Client: What is the target, and where does the binder sit?

Consultant: It is Ess1, a peptidyl-prolyl cis-trans isomerase from Saccharomyces cerevisiae. The site is a largely hydrophobic pocket with lysines and arginines nearby. All structures and binding outcomes here are computed, not measured.

Client: The target sequence is: MPSDVASRTGLPTPWTVRYSKSKKREYFFNPETKHSQWEEPEGTNKDQLHKHLRDHPVRVRCLHILIKHKDSRRPASHRSENITISKQDATDELKTLITRLDDDSKTNSFEALAKERSDCSSYKRGGDLGWFGRGEMQPSFEDAAFQLKVGEVSDIVESGSGVHVIKRVG

The starting minibinder, of 84 residues, is: QEPIRVKLILRDIFDPDLEKEFEAEAESPEELARIILELVRKHGLHRVKIIPEDAEGDEDRYVIFYAEPDDFDRVVEIVEELLR

Folding the sequences together gives this model.
Amino acid sequence: MPSDVASRTGLPTPWTVRYSKSKKREYFFNPETKHSQWEEPEGTNKDQLHKHLRDHPVRVRCLHILIKHKDSRRPASHRSENITISKQDATDELKTLITRLDDDSKTNSFEALAKERSDCSSYKRGGDLGWFGRGEMQPSFEDAAFQLKVGEVSDIVESGSGVHVIKRVG
Amino acid sequence: QEPIRVKLILRDIFDPDLEKEFEAEAESPEELARIILELVRKHGLHRVKIIPEDAEGDEDRYVIFYAEPDDFDRVVEIVEELLR
Repeated sequence: MPSDVASRTGLPTPWTVRYSKSKKREYFFNPETKHSQWEEPEGTNKDQLHKHLRDHPVRVRCLHILIKHKDSRRPASHRSENITISKQDATDELKTLITRLDDDSKTNSFEALAKERSDCSSYKRGGDLGWFGRGEMQPSFEDAAFQLKVGEVSDIVESGSGVHVIKRVG
Repeated sequence: QEPIRVKLILRDIFDPDLEKEFEAEAESPEELARIILELVRKHGLHRVKIIPEDAEGDEDRYVIFYAEPDDFDRVVEIVEELLR
């Protein structure tokens, strides 16, 4: 990243963008004066700011489908007390699920496939993990999630938890 | 110099049913980071939430982060920022 972050954001220096967990929205923060506000500071280039926020979200909301395997950090789920399939078997099974996403039907929506097969407790919510920021997830998962555009589905992602496919929804 | 008192919630990254809660007291951010990372190593729970004891009523005064046992310097920075 270039060192001139303020010019990239469209915000007047030294303003930065931050996220309020309690209000679930972005706000603007001046680290020199310690002033915070909801409104875009005077002098903001709106088009550049909107492009920046679209390209560099502070937080994202994602769905995922997780298939665990014998080498997962915790090889158990609501589906099985002891998961014994190999990582390759888990990956192959996930590839099969991903091909079903090409079928525009309710039984093959991302949410439906997550409910059907995911080893994550989020299966109950169609794979919805809610909103998260950087630093909150395993690095491979975070990197994939933050590169997605809203509506986009990732390639297969490996983590200590298992193998994932991720869909960004916010 | 008053001790740091926190509630720690360690959870599986994705499964909210796999969760353990701890109370911790430390004399420094470095000591708290060591306590946290030992709990991560011992329990295999890598999503950490730190809530300072004196944060009652402040909905935004906590931090959630992913940690591996060897993340000492990063966790120290997180604790320092939370307590600032």

How do they meet?

Consultant: Binder Phe14 fills the pocket, among target residues including Leu129, Met137 and Phe141. Binder Tyr66 lies along target Gly135 to Pro139, and binder Asp60 hydrogen-bonds to target Ser22. Each step makes replacements in the baseline, the best binder so far.

Client: The first step puts proline in place of Ile13 and glutamate in place of both Lys42 and Tyr62. Ile13 touches target Gln138, Tyr62 touches target Lys21, and Lys42 has no steady partner. Does predicted binding match, exceed or fall short of the baseline's?

Consultant: It matches, so the baseline stays. Pro13 still rests on target Gln138, while Glu62 only grazes Lys21, suggesting the tyrosine's contact is dispensable.

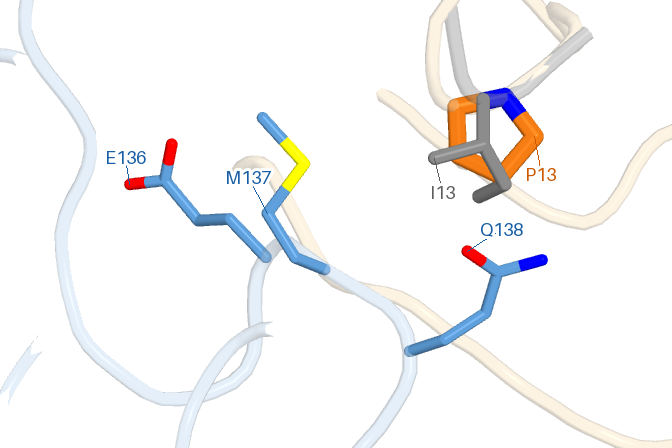
Proline in place of Ile13 near target Glu136, Met137 and Gln138, with the old side chain gray, the new one orange and target residues blue. Here and below, any dashes link polar atoms that lie close in one sampled model; the description keeps to bonds found in a majority of the models.

Client: Next come glycine in place of Glu2, in a loop, and glutamate in place of Arg11, on the first strand. Neither original steadily touches the target. Does predicted binding go down?

Consultant: No, it goes up, and this becomes the baseline. Neither new residue makes steady contact, but binder Phe14 gains packing against target Leu66 and a backbone hydrogen bond with Ser121. The effect may be indirect, and neither replacement can be credited alone.

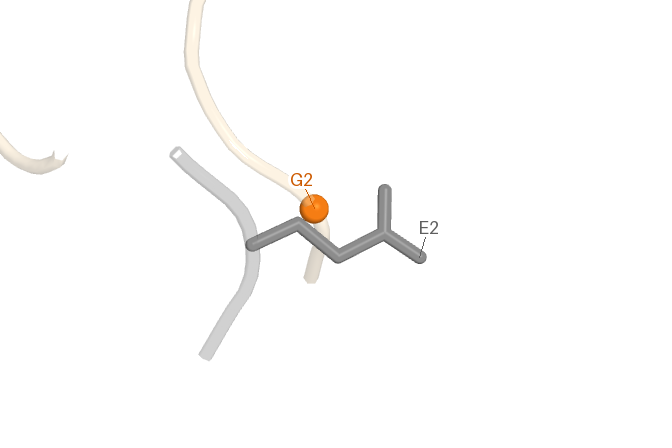
Glycine in place of Glu2, with no target residue close enough to draw.

Client: Take glutamate in place of Asp60 and valine in place of Phe65. Asp60 hydrogen-bonds to target Ser20, Lys21 and Ser22, while Phe65 skims Gly135 and Glu136. Is binding predicted to be tighter?

Consultant: No, about as tight, so neither is kept. Glu60 trades that network for a backbone hydrogen bond with target Ser22, and Val65 remains peripheral. A new salt bridge from binder Asp58 to target Lys23 may compensate.

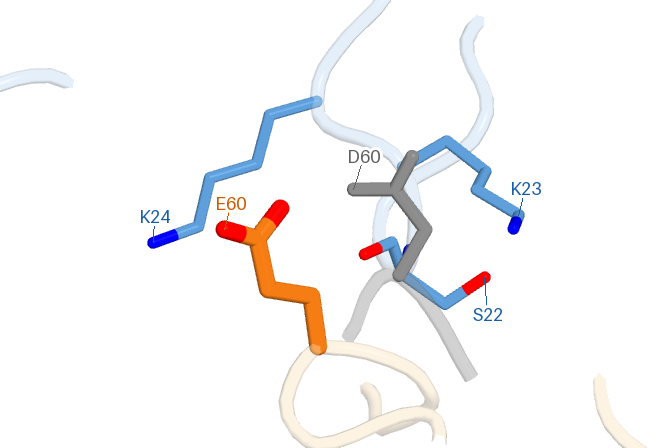
Glutamate in place of Asp60 near target Ser22, Lys23 and Lys24, with the old binder laid onto the new pose.

Client: What about threonine in place of His46, aspartate in place of Glu59 and glutamate in place of binder Arg74? On the target, His46 hydrogen-bonds to Arg73, Glu59 leans on Ser22, and the arginine brushes Gly135. Does the modelled association weaken or strengthen?

Consultant: It weakens greatly, and the baseline stands. None of the new residues holds a target contact, the binder shifts, and its Phe14 loses its hydrogen bonds to target Ser121. Losing the histidine's hold could contribute, but it is not tested alone.

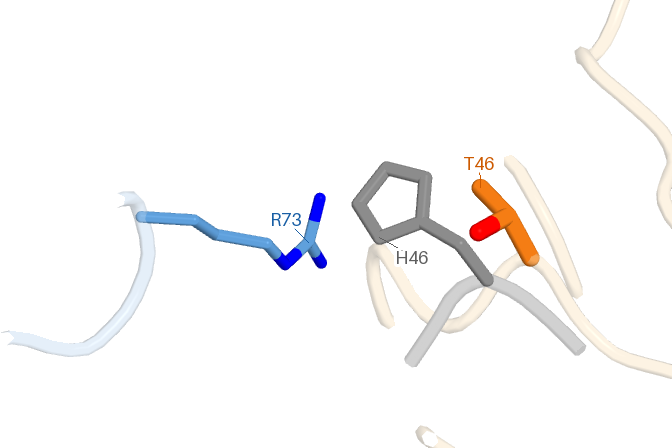
Threonine in place of His46, with target Arg73.

Client: Now glutamate goes in place of Tyr62 by itself. This loop tyrosine lies against target Lys21 and bonds to it through its backbone. How does predicted binding compare with the baseline's?

Consultant: It is comparable, so tyrosine stays. Glu62 hardly reaches the lysine, while binder Asp17 gains a salt bridge to target Lys124. A nearby opposite charge evidently does not guarantee a pairing.

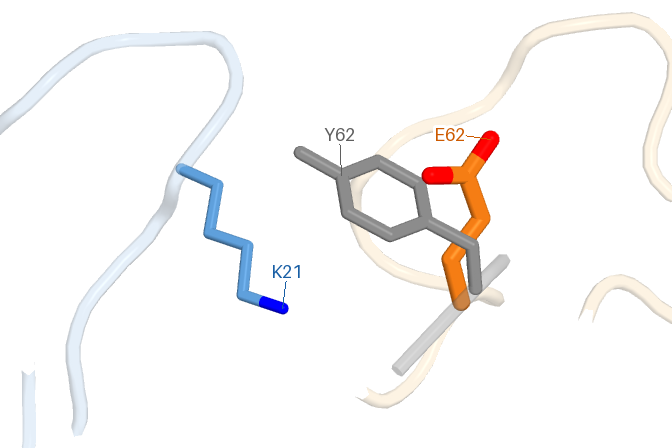
Glutamate in place of Tyr62, with target Lys21.

Client: Consider glutamate in place of Pro16, lysine in place of Arg41 and histidine in place of Tyr62. Pro16 grazes target Ser121, Arg41 has no steady partner, and Tyr62 holds target Lys21. Does predicted binding match, exceed or fall short of the baseline's?

Consultant: It exceeds it, and all three carry forward. Glu16 makes a backbone hydrogen bond to target Ser121 and salt bridges to Lys124 and Arg125, while binder Asp15 pairs with target Lys68. Lys41 and His62 make little or no contact. Position 16 is the likeliest contributor, though not isolated: replacing proline frees the backbone, and an acid complements this basic helix.

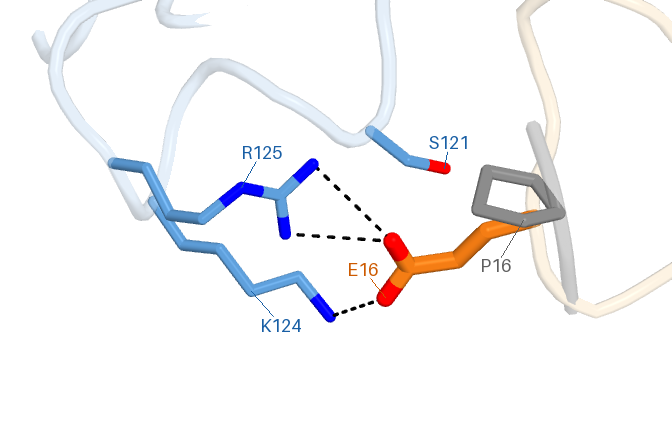
Glutamate in place of Pro16, with target Ser121, Lys124 and Arg125.

Client: With tyrosine in place of Ile64, a strand residue resting on target Glu136, is binding expected to be tighter?

Consultant: No, about as tight, and isoleucine stays. The ring only skims target Lys21, Gly135 and Glu136, so its bulk seems to find nothing to fill.

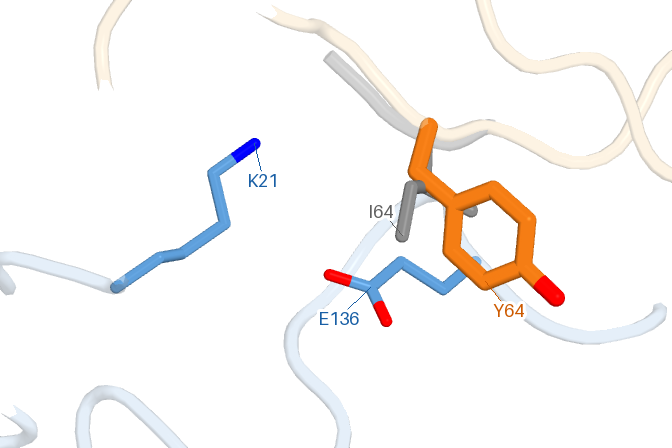
Tyrosine in place of Ile64, with target Lys21 and Glu136.

Client: Next are glutamate in place of Asp15 and glutamine in place of both Asp60 and binder Arg74. Asp15 bridges target Lys68 and Arg74, Asp60 bonds to target Ser20 through Ser22, and the binder's arginine brushes target Gly135. Does the predicted association weaken or strengthen?

Consultant: It weakens, so these are dropped. Glu15 keeps target Arg74 and reaches Ser121 but loses Lys68. Gln60 has only a backbone bond to target Lys23, and Gln74 has no steady contact. The short aspartates may fit better, although the blame cannot be divided, and position 60 tolerates glutamate in an earlier step.

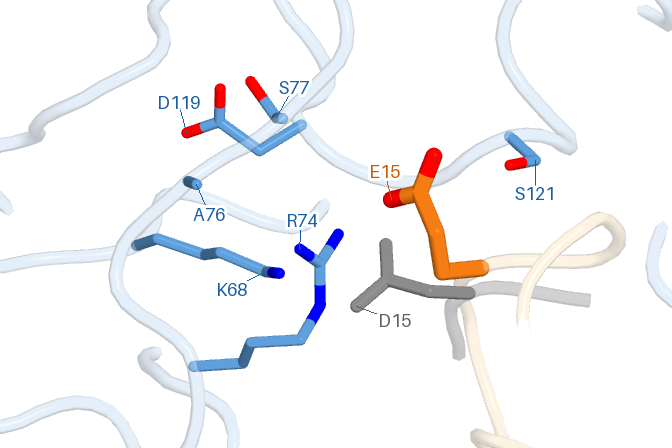
Glutamate in place of Asp15, with target residues including Lys68, Arg74 and Ser121.

Client: With phenylalanine in place of Arg84, the binder's terminal residue, which has no steady target contact, how does predicted binding compare?

Consultant: It is similar, and the baseline stays. Phe84 finds no partner either, and a hydrophobic ring presumably needs a surface to bury against.

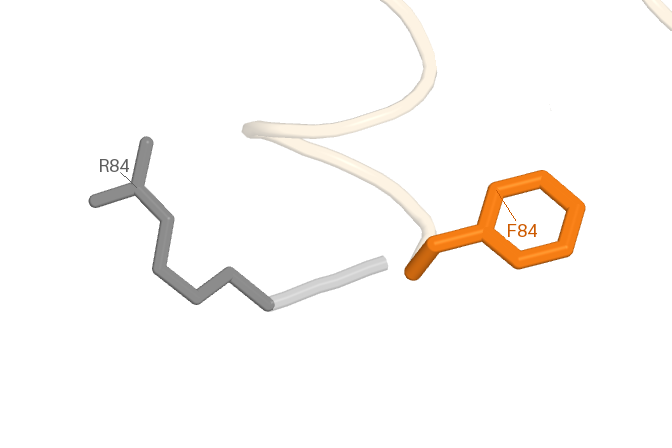
Phenylalanine in place of Arg84, with the old binder laid onto the new pose and no target residue close enough to draw.

Client: Suppose serine goes in place of Asp15 and aspartate in place of Glu16. The originals form salt bridges to target Lys68 and Arg74, and to Lys124 and Arg125, respectively. Does predicted binding drop?

Consultant: No, it stays level, and neither is kept. Ser15 hydrogen-bonds to target Lys68, and Asp16 retains the backbone bond to Ser121. Those salt bridges may matter less than they appear to, or a new one from binder Asp12 to target Arg74 may compensate.

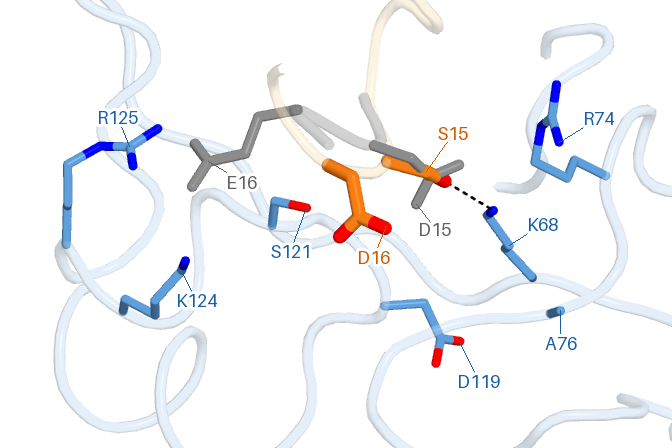
Serine in place of Asp15 and aspartate in place of Glu16, with target residues including Lys68, Arg74, Ser121 and Lys124.

Client: Does tryptophan in place of Val63, a strand residue just grazing target Lys21, give tighter predicted binding?

Consultant: No, about the same, so valine stays. Tryptophan also just grazes the lysine, suggesting this position lies at the interface's edge.

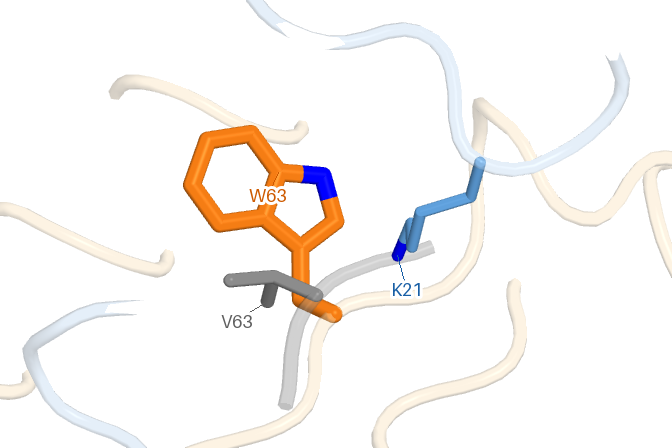
Tryptophan in place of Val63, with target Lys21.

Client: Proline in place of Ile13 returns, this time alone. The isoleucine now rests on target Met137. Does the modelled association weaken or strengthen?

Consultant: It strengthens slightly, giving a new baseline. Pro13 keeps the contact with target Met137, and binder Phe14 gains one. Proline may steady the loop, though the first step shows no gain with it in a different background.

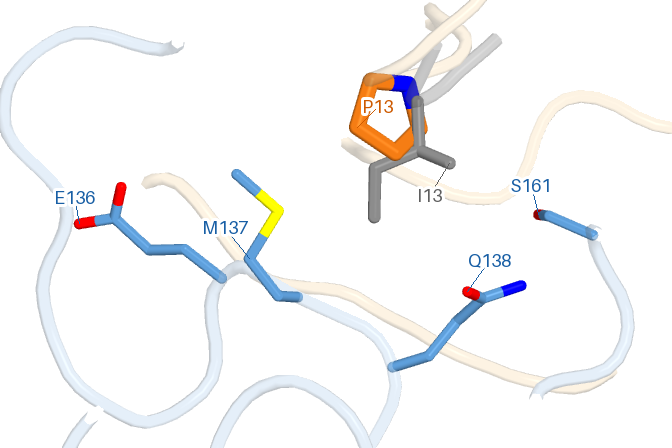
Proline in place of Ile13, with target Glu136, Met137, Gln138 and Ser161.

Client: On this baseline, Val63 still skims target Lys21. How does predicted binding compare with tryptophan in its place?

Consultant: It is again comparable, and valine stays. The ring remains only lightly in touch with the lysine, so size seems to buy nothing here.

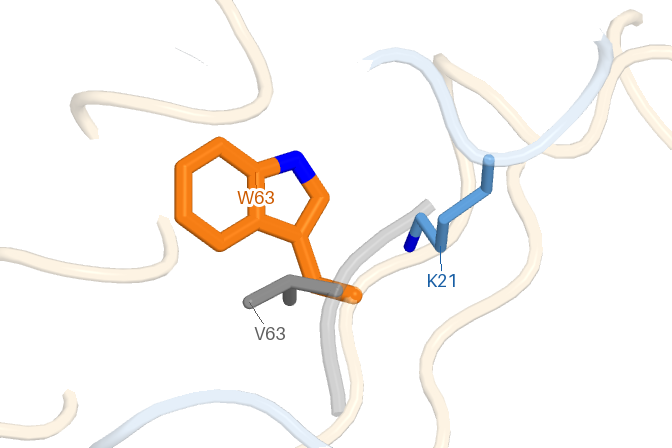
Tryptophan in place of Val63, beside target Lys21.

Client: And with glutamate in place of Val63, beside that same lysine, does predicted binding match, exceed or fall short of the baseline's?

Consultant: It matches, and is not kept. Glu63 forms no salt bridge with target Lys21, which again fits a peripheral position.

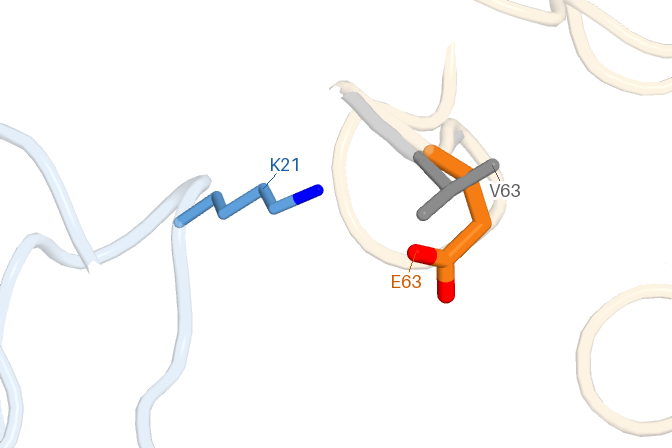
Glutamate in place of Val63, with target Lys21.

Client: Take threonine in place of Glu16, glutamine in place of Leu18 and aspartate in place of Glu59. On the target, Glu16 engages Ser121, Lys124 and Arg125, Leu18 lies against Arg74, and Glu59 brushes Lys21 and Ser22. Does predicted binding go down?

Consultant: No, it holds level, and the baseline stays. Thr16 loses the salt bridges but hydrogen-bonds to target Ser121 through both backbone and side chain. Gln18 and Asp59 keep their predecessors' contacts. Glutamate, aspartate and threonine at 16 all share the backbone bond that proline lacks, so it may matter more than charge.

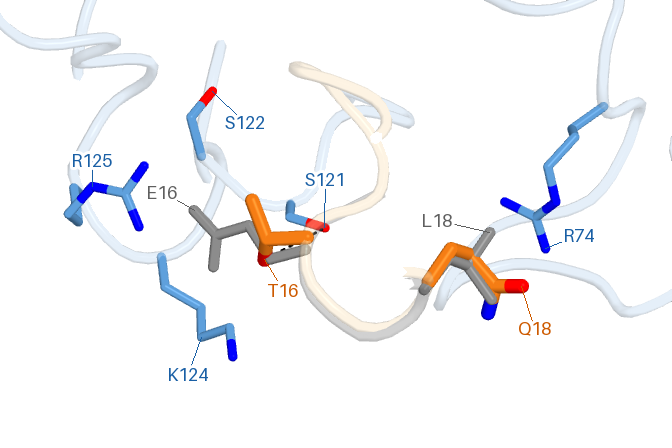
Threonine in place of Glu16 and glutamine in place of Leu18, with target residues including Arg74, Ser121, Lys124 and Arg125.

Client: Which design is best overall?

Consultant: The one carrying Gly2, Glu11, Pro13, Glu16, Lys41 and His62. It is predicted to bind far better than the start, with a confidently modelled interface. Its sequence is: QGPIRVKLILEDPFDEDLEKEFEAEAESPEELARIILELVKKHGLHRVKIIPEDAEGDEDRHVIFYAEPDDFDRVVEIVEELLR

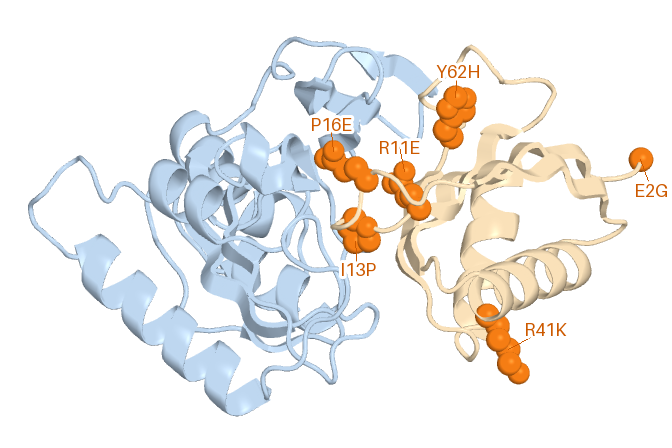
The final complex, with the target pale blue, the binder pale orange and side chains that differ from the start as orange spheres.

Client: So what does this target want from a binder?

Consultant: The predictions favor a loop that seats aromatic Phe14 in the pocket, with binder Tyr66 along target Gly135 to Pro139. Neither is ever replaced, so their importance is inferred from contacts. In that loop they favor proline at 13, slightly; a short polar residue at 15 that reaches target Lys68; and a residue at 16 whose backbone can bond to target Ser121. Binder His46 and Glu68 hold target Arg73, and Asp60 holds target Ser20 through Ser22.

Extra bulk at binder positions 63, 64 or 84, or an acid at 62 or 63, brings no predicted gain. The changes to avoid are combinations that strip polar contacts from His46, or from Asp15 and Asp60, while also removing the binder's Arg74.